Scientist: The site offers small hydrophobic side chains mixed with glutamates and asparagines, along helices and nearby loops. How does a binder cover the greasy parts without leaving polar groups short of partners? The target is a transcriptional regulator from Methanocella: MAEATVEELAGYVSGSVKRKQIVDVLNKNGSETFEALGKLTRTPRNMLEKVLKDMLEKGVIKKQNDAYALTENGVAVVNVLHSMR

Our starting binder is a nanobody, numbered sequentially along its chain: QVQLVESGGGLVQAGGSLRLSCAASGRTYLIITAGWFRQAPGKEREFVAAIIIYRSKTYYADSVKGRFTISRDNAKNTVYLQMNSLKPEDTAVYYCAATNRLTTDVRDPSTYSYWGQGTQVTVSS

Co-folded model of the target and the binder:
């Protein structure tokens, strides 16, 4: 049926301070390890694991080796969020 | 919410070139993928080319590979189709299309949310 629109995924990201922070870090830096994300976003391990799992399932981020990066959909979301600000 | 207007069509001799433009207005930041489709008399609308806006990934129908190039202006509101080595069988109404859907088959017209009115390209022998 209907696939998600960029507005819907942008709402998902912007609805959480942590999801927004993770997206912004990955947009700026390209990719980051789990440990780096925790430090850069000041997010405890337990919370970071849950947030990253959900973002992986939503298709905003991808994991390659030991690092996380934005997917094509994640990049599109950044563009929308920046255009709305 | 997004309006698309094609231009650049016309009559050209076989072997000639044309450049089509697709100007977008409105909430253009919603455009994730833009494409060109065409429809000749008595035929179904067919895919010509597409571009994923933010990573410059391009796709072409086999019948136009090597002759047509889709590109985007750095100003980000206009998409082009450069058509070289034109043939009479390229004669058609060309439509610009765009979508805000995140997961799309770029070749499938049903996945595109926004469409222009079309511009006629006629290639004479």
């Amino acid at each position: 049926m209907a696939e998600a629109t960029v507005e819907e995924l942008a709402g998902y990201v912007s609805g959480s301070v942590k999801r927004k922070q993770i997206v912004d870090v990955l947009n700026k830096n390209g990719s980051e390890t789990f440990e780096a994300l925790g430090k850069l976003t000041r997010t405890p391990r337990n919370m970071l694991e849950k947030v990253l799992k959900d973002m992986l399932e939503k298709g905003v981020i991808k994991k390659q080796n030991d690092a996380y990066a934005l997917t094509e959909n994640g990049v599109a979301v950044v563009n929308v969020l920046h255009s709305m600000r | 919410q997004v309006q698309l207007v094609e231009s650049g069509g016309g009559l050209v001799q076989a072997g000639g070139s044309l450049r089509l433009s697709c100007a977008a207005s409105g909430r253009t930041y919603l455009i994730i993928t833009a494409g060109w489709f065409r429809q000749a008399p008595g035929k179904e609308r067919e895919f010509v080319a597409a571009i994923i806006i933010y990573r410059s990934k391009t796709y072409y129908a086999d019948s136009v590979k090597g002759r047509f190039t889709i590109s985007r202006d750095n100003a980000k509101n206009t998409v082009y189709l450069q058509m070289n080595s034109l043939k009479p069988e390229d004669t058609a109404v060309y439509y610009c299309a765009a979508t805000n859907r995140l997961t799309t088959d770029v070749r499938d017209p049903s996945t595109y949310s926004y469409w222009g009115q079309g511009t006629q390209v006629t290639v004479s022998s």

Colleague: All the structures and binding outcomes here come from computation, not measurement. Each candidate is compared with the baseline, the best design up to that point, which is initially the starting nanobody.

Scientist: What does L30F do in the binder's CDR1?

Colleague: It underperforms in silico. The binder's Leu30 rests against the target's Glu7, whereas the phenylalanine variant has no reliable binding pose. A rigid ring may fit poorly there.

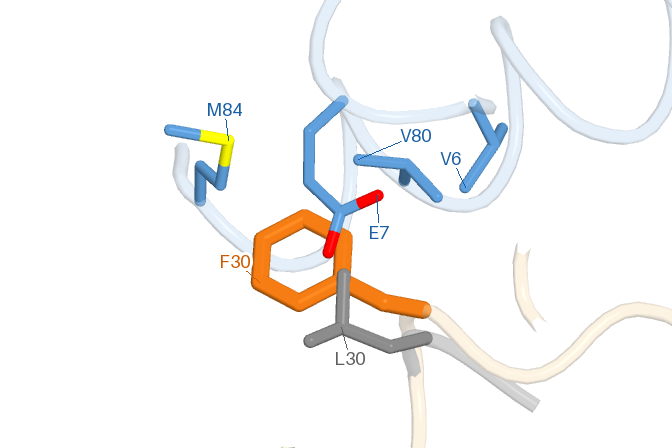
L30F near the target's Val6, Glu7, Val80 and Met84, with the old side chain gray, the new one orange and target residues blue. These views use one predicted model apiece and draw its polar contacts as dashes; the description keeps to bonds found in a majority of the models.

Scientist: What about Y54H+N100F, in CDR2 and CDR3?

Colleague: The pair underperforms in silico. The binder's Tyr54 covers the target's Val75 and Ala76. Its Asn100 lies against the target's Thr5 and hydrogen-bonds to Glu7 and, backbone to backbone, to Val6. The candidate cannot be placed with confidence. Histidine offers less hydrophobic surface and phenylalanine has no hydrogen-bonding side chain, so either could be responsible.

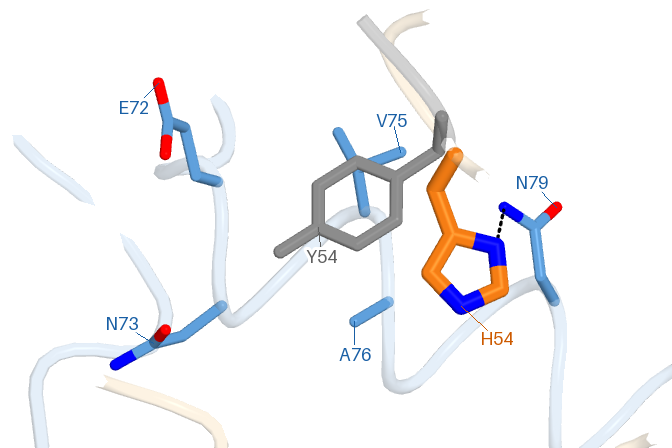
Y54H beside the target's Glu72, Val75, Ala76 and Asn79.

Scientist: And R101W+T104S, both in CDR3?

Colleague: In silico it underperforms, and its pose is uncertain. The binder's Arg101 only grazes the target's Ala2, Glu3 and Ala4, while Thr104 has no lasting contact, so the contacts don't explain the loss.

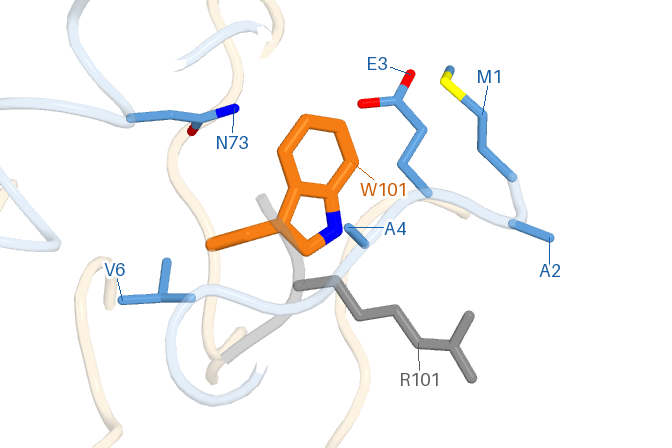
R101W by the target's Ala2, Glu3 and Ala4.

Scientist: How does N100V fare alone?

Colleague: It underperforms in silico, with no dependable pose. Valine cannot reproduce the asparagine's side-chain hydrogen bonding at the target's Glu7, and its branching might disturb the backbone pairing with Val6. This time the loss belongs to binder position 100 alone.

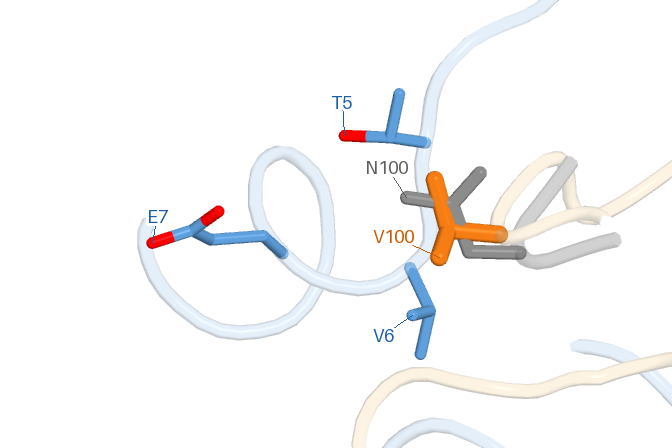
N100V next to the target's Thr5, Val6 and Glu7.

Scientist: Suppose we combine L30F+R101N?

Colleague: That candidate underperforms in silico. The baseline's Leu30 contact with the target's Glu7 and Arg101's light touch on the N-terminus give way to an unresolved pose. L30F is unfavorable by itself, so we learn little about Asn101.

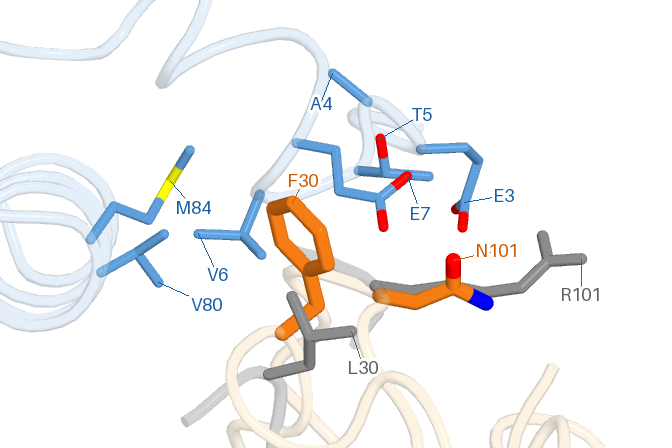
L30F+R101N with the target's Glu3 through Glu7, Val80 and Met84.

Scientist: What happens with L102W in CDR3?

Colleague: Tryptophan underperforms leucine in silico. The binder's Leu102 nestles among the target's Ala4, Thr5, Val6, Leu9 and Asn73, with a hydrogen bond between its backbone and Ala4's. No trustworthy pose emerges for the variant, probably because an indole is too big for that space.

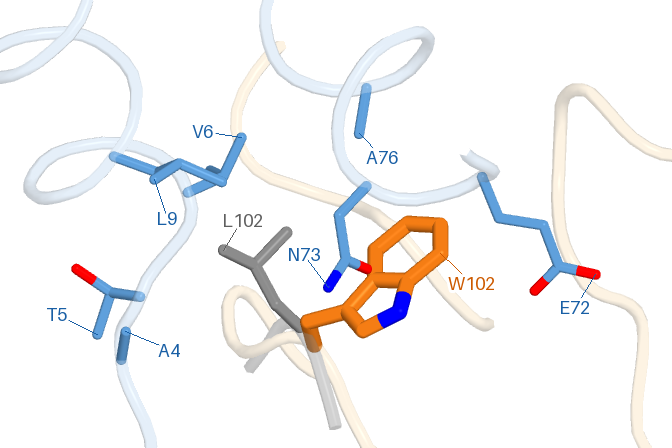
L102W, laid onto the earlier design's pose, among the target's Ala4, Thr5, Val6, Leu9 and Asn73.

Scientist: And Y29D+I32P in CDR1?

Colleague: Together they underperform in silico. The binder's Tyr29 leans on the target's Val80 and Ser83, and Ile32 on Val6, but the variant's placement is unclear. Aspartate would bring charge to a partly nonpolar surface, and proline could bend the loop. We can't separate those effects.

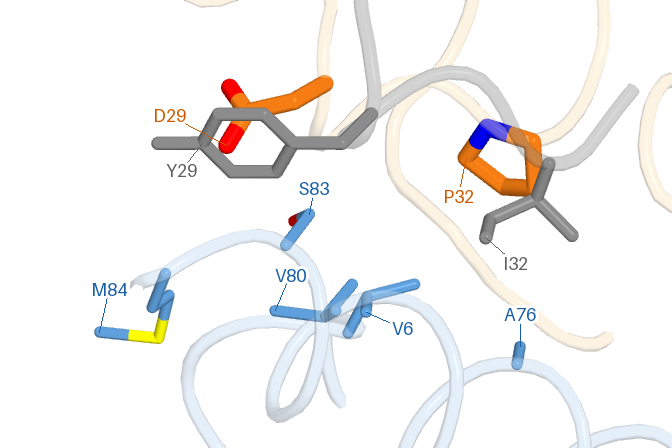
Y29D+I32P near the target's Val6, Val80 and Ser83.

Scientist: How about R55F+T103N, in CDR2 and CDR3?

Colleague: This candidate outperforms the baseline in silico and replaces it. The binder's Arg55 makes a salt bridge with the target's Glu72; Phe55 gives that up but lies against both Glu72 and Val75. Meanwhile, position 103 trades threonine's contact with the target's Glu3 for an asparagine hydrogen bond to Asn73. Covering nonpolar surface may be worth more than the ion pair, though either substitution could supply the gain.

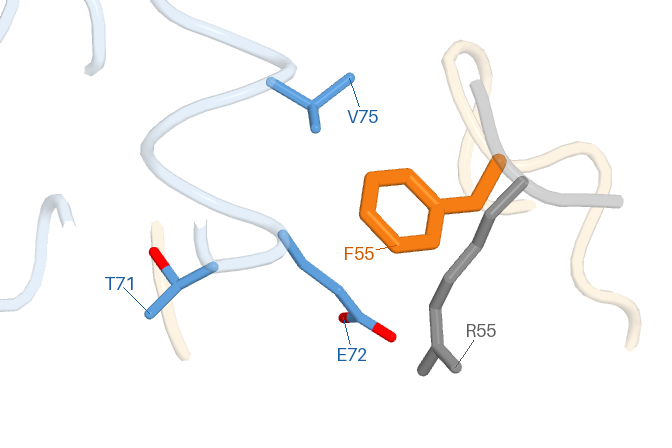
R55F against the target's Thr71, Glu72 and Val75.

Scientist: From there, what does N103E do?

Colleague: It underperforms in silico, so Asn103 stays. Glutamate keeps a hydrogen bond to the target's Asn73 and adds packing, so the contacts alone don't account for the result. Negative charge may be unwelcome near the target's Glu3.

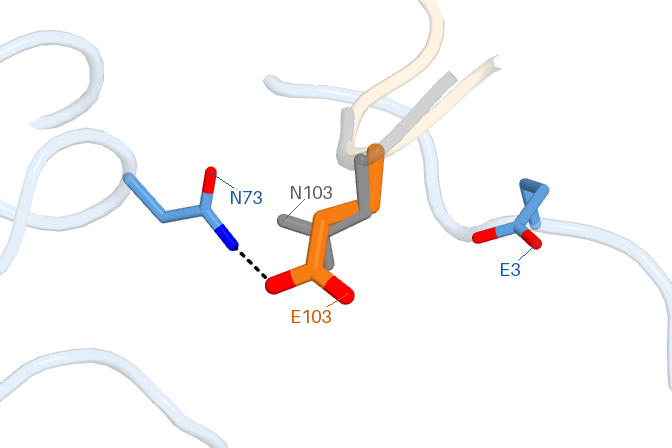
N103E with the target's Glu3 and Asn73.

Scientist: What about I52T in CDR2?

Colleague: It outperforms the baseline by a wide margin in silico and is carried forward. The binder's Ile52 hardly reaches the target's Glu72, but Thr52 sits against it and hydrogen-bonds to it. Nearby, the binder's Tyr54 gains a backbone hydrogen bond to Glu72 and packing on Glu72 and Val75, while Tyr29 loses contact with the target's Met84. I infer that a small, branched side chain with a hydroxyl lets the loop settle around the glutamate.

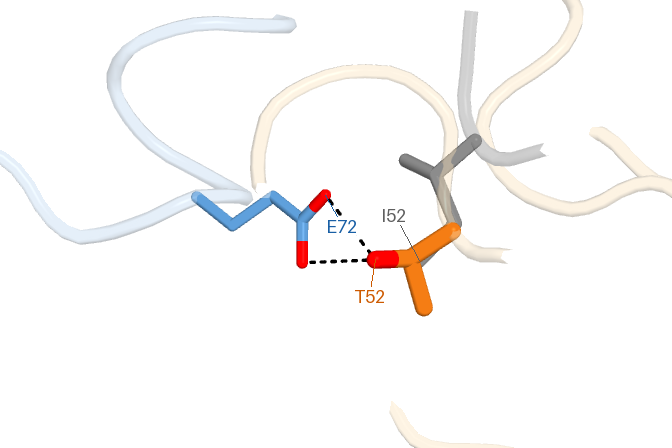
I52T beside the target's Glu72.

Scientist: And T52Y+N100Q?

Colleague: In silico, the combination underperforms. The binder's Tyr52 only brushes the target's Glu72, and Tyr54 loses the contacts it has just gained. Gln100 keeps the target's Thr5 and the Val6 backbone pairing but drops the hydrogen bond to Glu7. The binder gains salt bridges from Arg27 to Glu7 and Lys57 to Glu72, and its Tyr29 regains Met84, without making up the difference. Both new side chains may be too long, but neither is isolated here.

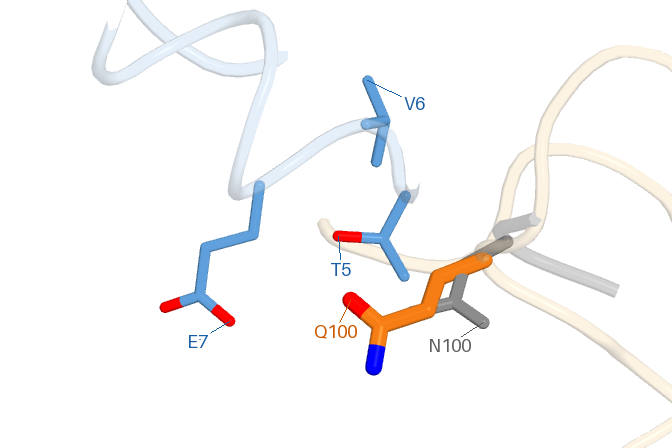
N100Q next to the target's Thr5, Val6 and Glu7.

Scientist: How does T52S compare?

Colleague: Serine underperforms threonine in silico. Despite its hydroxyl, it keeps no stable contact with the target. The binder's Tyr54 and Phe55 also lose their backbone hydrogen bonds to the target's Glu72, and Tyr54 its packing there. Threonine's methyl probably helps hold the hydroxyl in position.

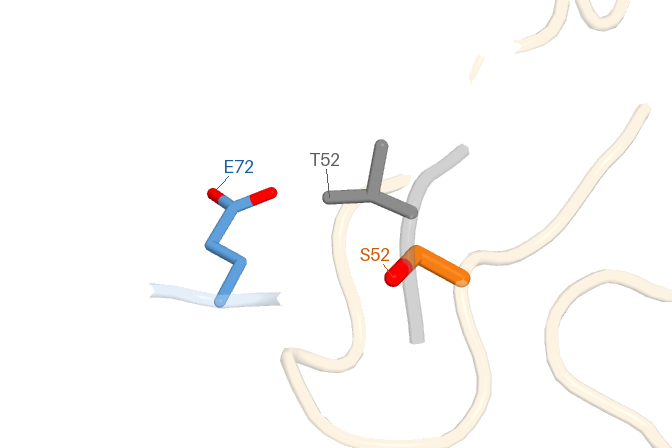
T52S near the target's Glu72.

Scientist: Back in CDR1, what does I32V do?

Colleague: It outperforms the baseline in silico, so Val32 is kept. Both side chains touch the target's Val6, and the contacts show no reason for the gain. Being one carbon smaller may simply ease the fit.

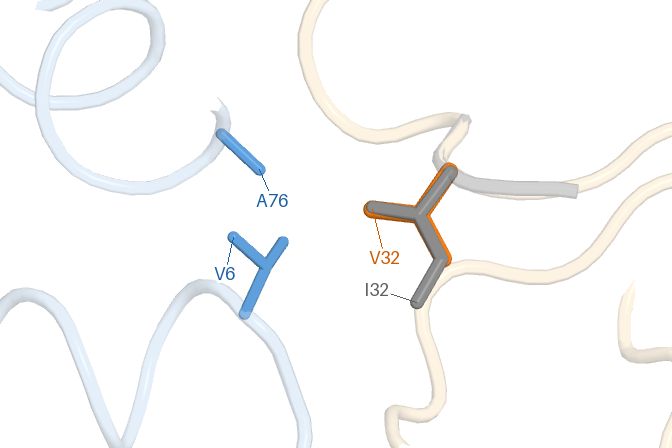
I32V with the target's Val6 and Ala76.

Scientist: And V32K at the same position?

Colleague: Lysine underperforms in silico. It leaves the target's Val6 to lie against Glu72 and Asn73, forming a salt bridge with Glu72, while the binder's Tyr54 gains a hydrogen bond to Asn79. Those polar gains apparently don't repay the loss of a compact hydrophobic contact.

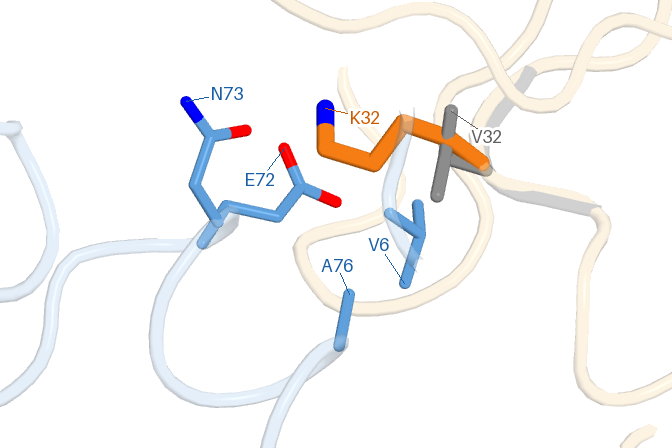
V32K among the target's Val6, Glu72, Asn73 and Ala76.

Scientist: What comes of F55H?

Colleague: It underperforms heavily in silico. In this baseline, the binder's Phe55 covers the target's Thr71, Glu72 and Val75, and its backbone hydrogen-bonds to Glu72. His55 retains only the packing on Glu72, and the neighboring Tyr54 loses both its packing and its backbone bond to that residue. The larger, less polar phenyl ring seems to keep the loop seated.

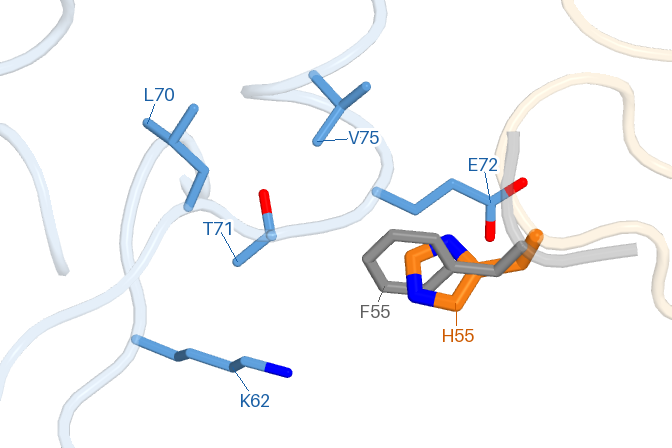
F55H by the target's Thr71, Glu72 and Val75.

Scientist: How does L30R do?

Colleague: It roughly matches the baseline in silico, and Leu30 stays. Arginine preserves the packing on the target's Glu7 and adds a salt bridge to it, and the binder's Arg101 forms another with Glu3. Competition from water may cancel their benefit. The position seems to tolerate a flexible chain better than phenylalanine's ring.

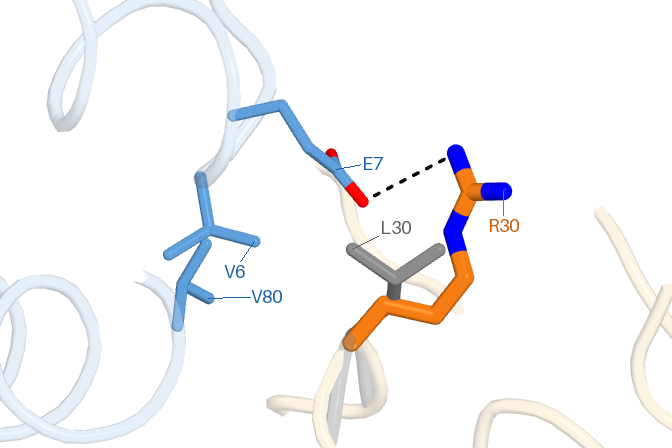
L30R near the target's Val6, Glu7 and Val80.

Scientist: And Y54R?

Colleague: That substitution underperforms in silico. The binder's Arg54 keeps tyrosine's backbone hydrogen bond to the target's Glu72 and its packing on Glu72, Val75, Ala76 and Asn79. The binder's Tyr29 even gains a backbone bond to Asn79. The contacts don't explain the drop, though a flat ring may cover this helix better than a flexible, charged chain.

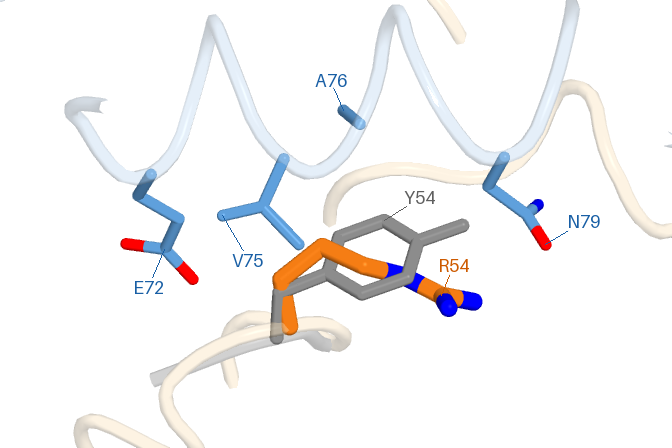
Y54R along the target's Glu72, Val75, Ala76 and Asn79.

Scientist: Which design comes out best overall?

Colleague: The one carrying I32V+I52T+R55F+T103N. It far outperforms the starting nanobody in silico, and its interface is predicted with confidence. Its sequence is: QVQLVESGGGLVQAGGSLRLSCAASGRTYLIVTAGWFRQAPGKEREFVAAITIYFSKTYYADSVKGRFTISRDNAKNTVYLQMNSLKPEDTAVYYCAATNRLNTDVRDPSTYSYWGQGTQVTVSS

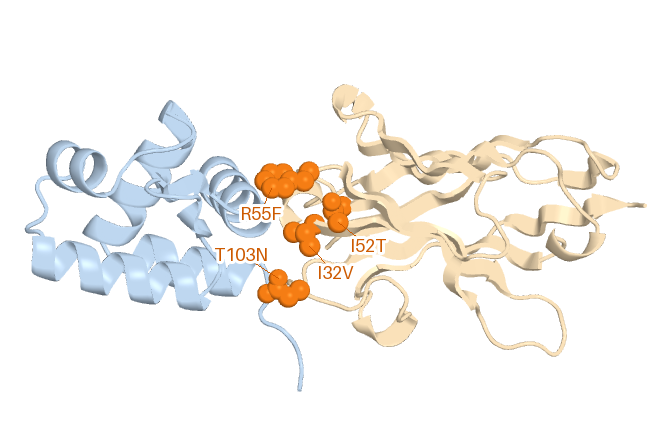
The final complex, with the target pale blue, the binder pale orange and side chains that differ from the start as orange spheres.

Scientist: So what does this target want from a binder?

Colleague: The predictions favor a CDR2 that holds the target's Glu72 through hydrogen bonds, from the binder's Thr52 and the backbones of Tyr54 and Phe55. Those aromatic rings also cover the target's Val75 and its surroundings.

In CDR3, they favor backbone pairing with the target's N-terminal stretch, from the binder's Asn100 to Val6 and Leu102 to Ala4. Position 100 suits a short amide that can reach the target's Glu7, and 102 a moderate aliphatic chain against Val6 and Leu9. Position 103 does better with neutral asparagine than with glutamate beside the target's Asn73.

In CDR1, they favor a small hydrophobic residue at 32 against the target's Val6, and leucine or arginine at 30 beside Glu7. The binder's Tyr29 remains on the target's Val80 and Ser83, though it is never varied alone.

The predictions disfavor phenylalanine at binder position 30, tryptophan at 102, valine at 100, serine or isoleucine at 52, lysine at 32, arginine at 54 and histidine at 55. Although the site has several glutamates, no candidate that adds a salt bridge improves predicted binding, so close packing and well-placed hydrogen bonds look like the better guide.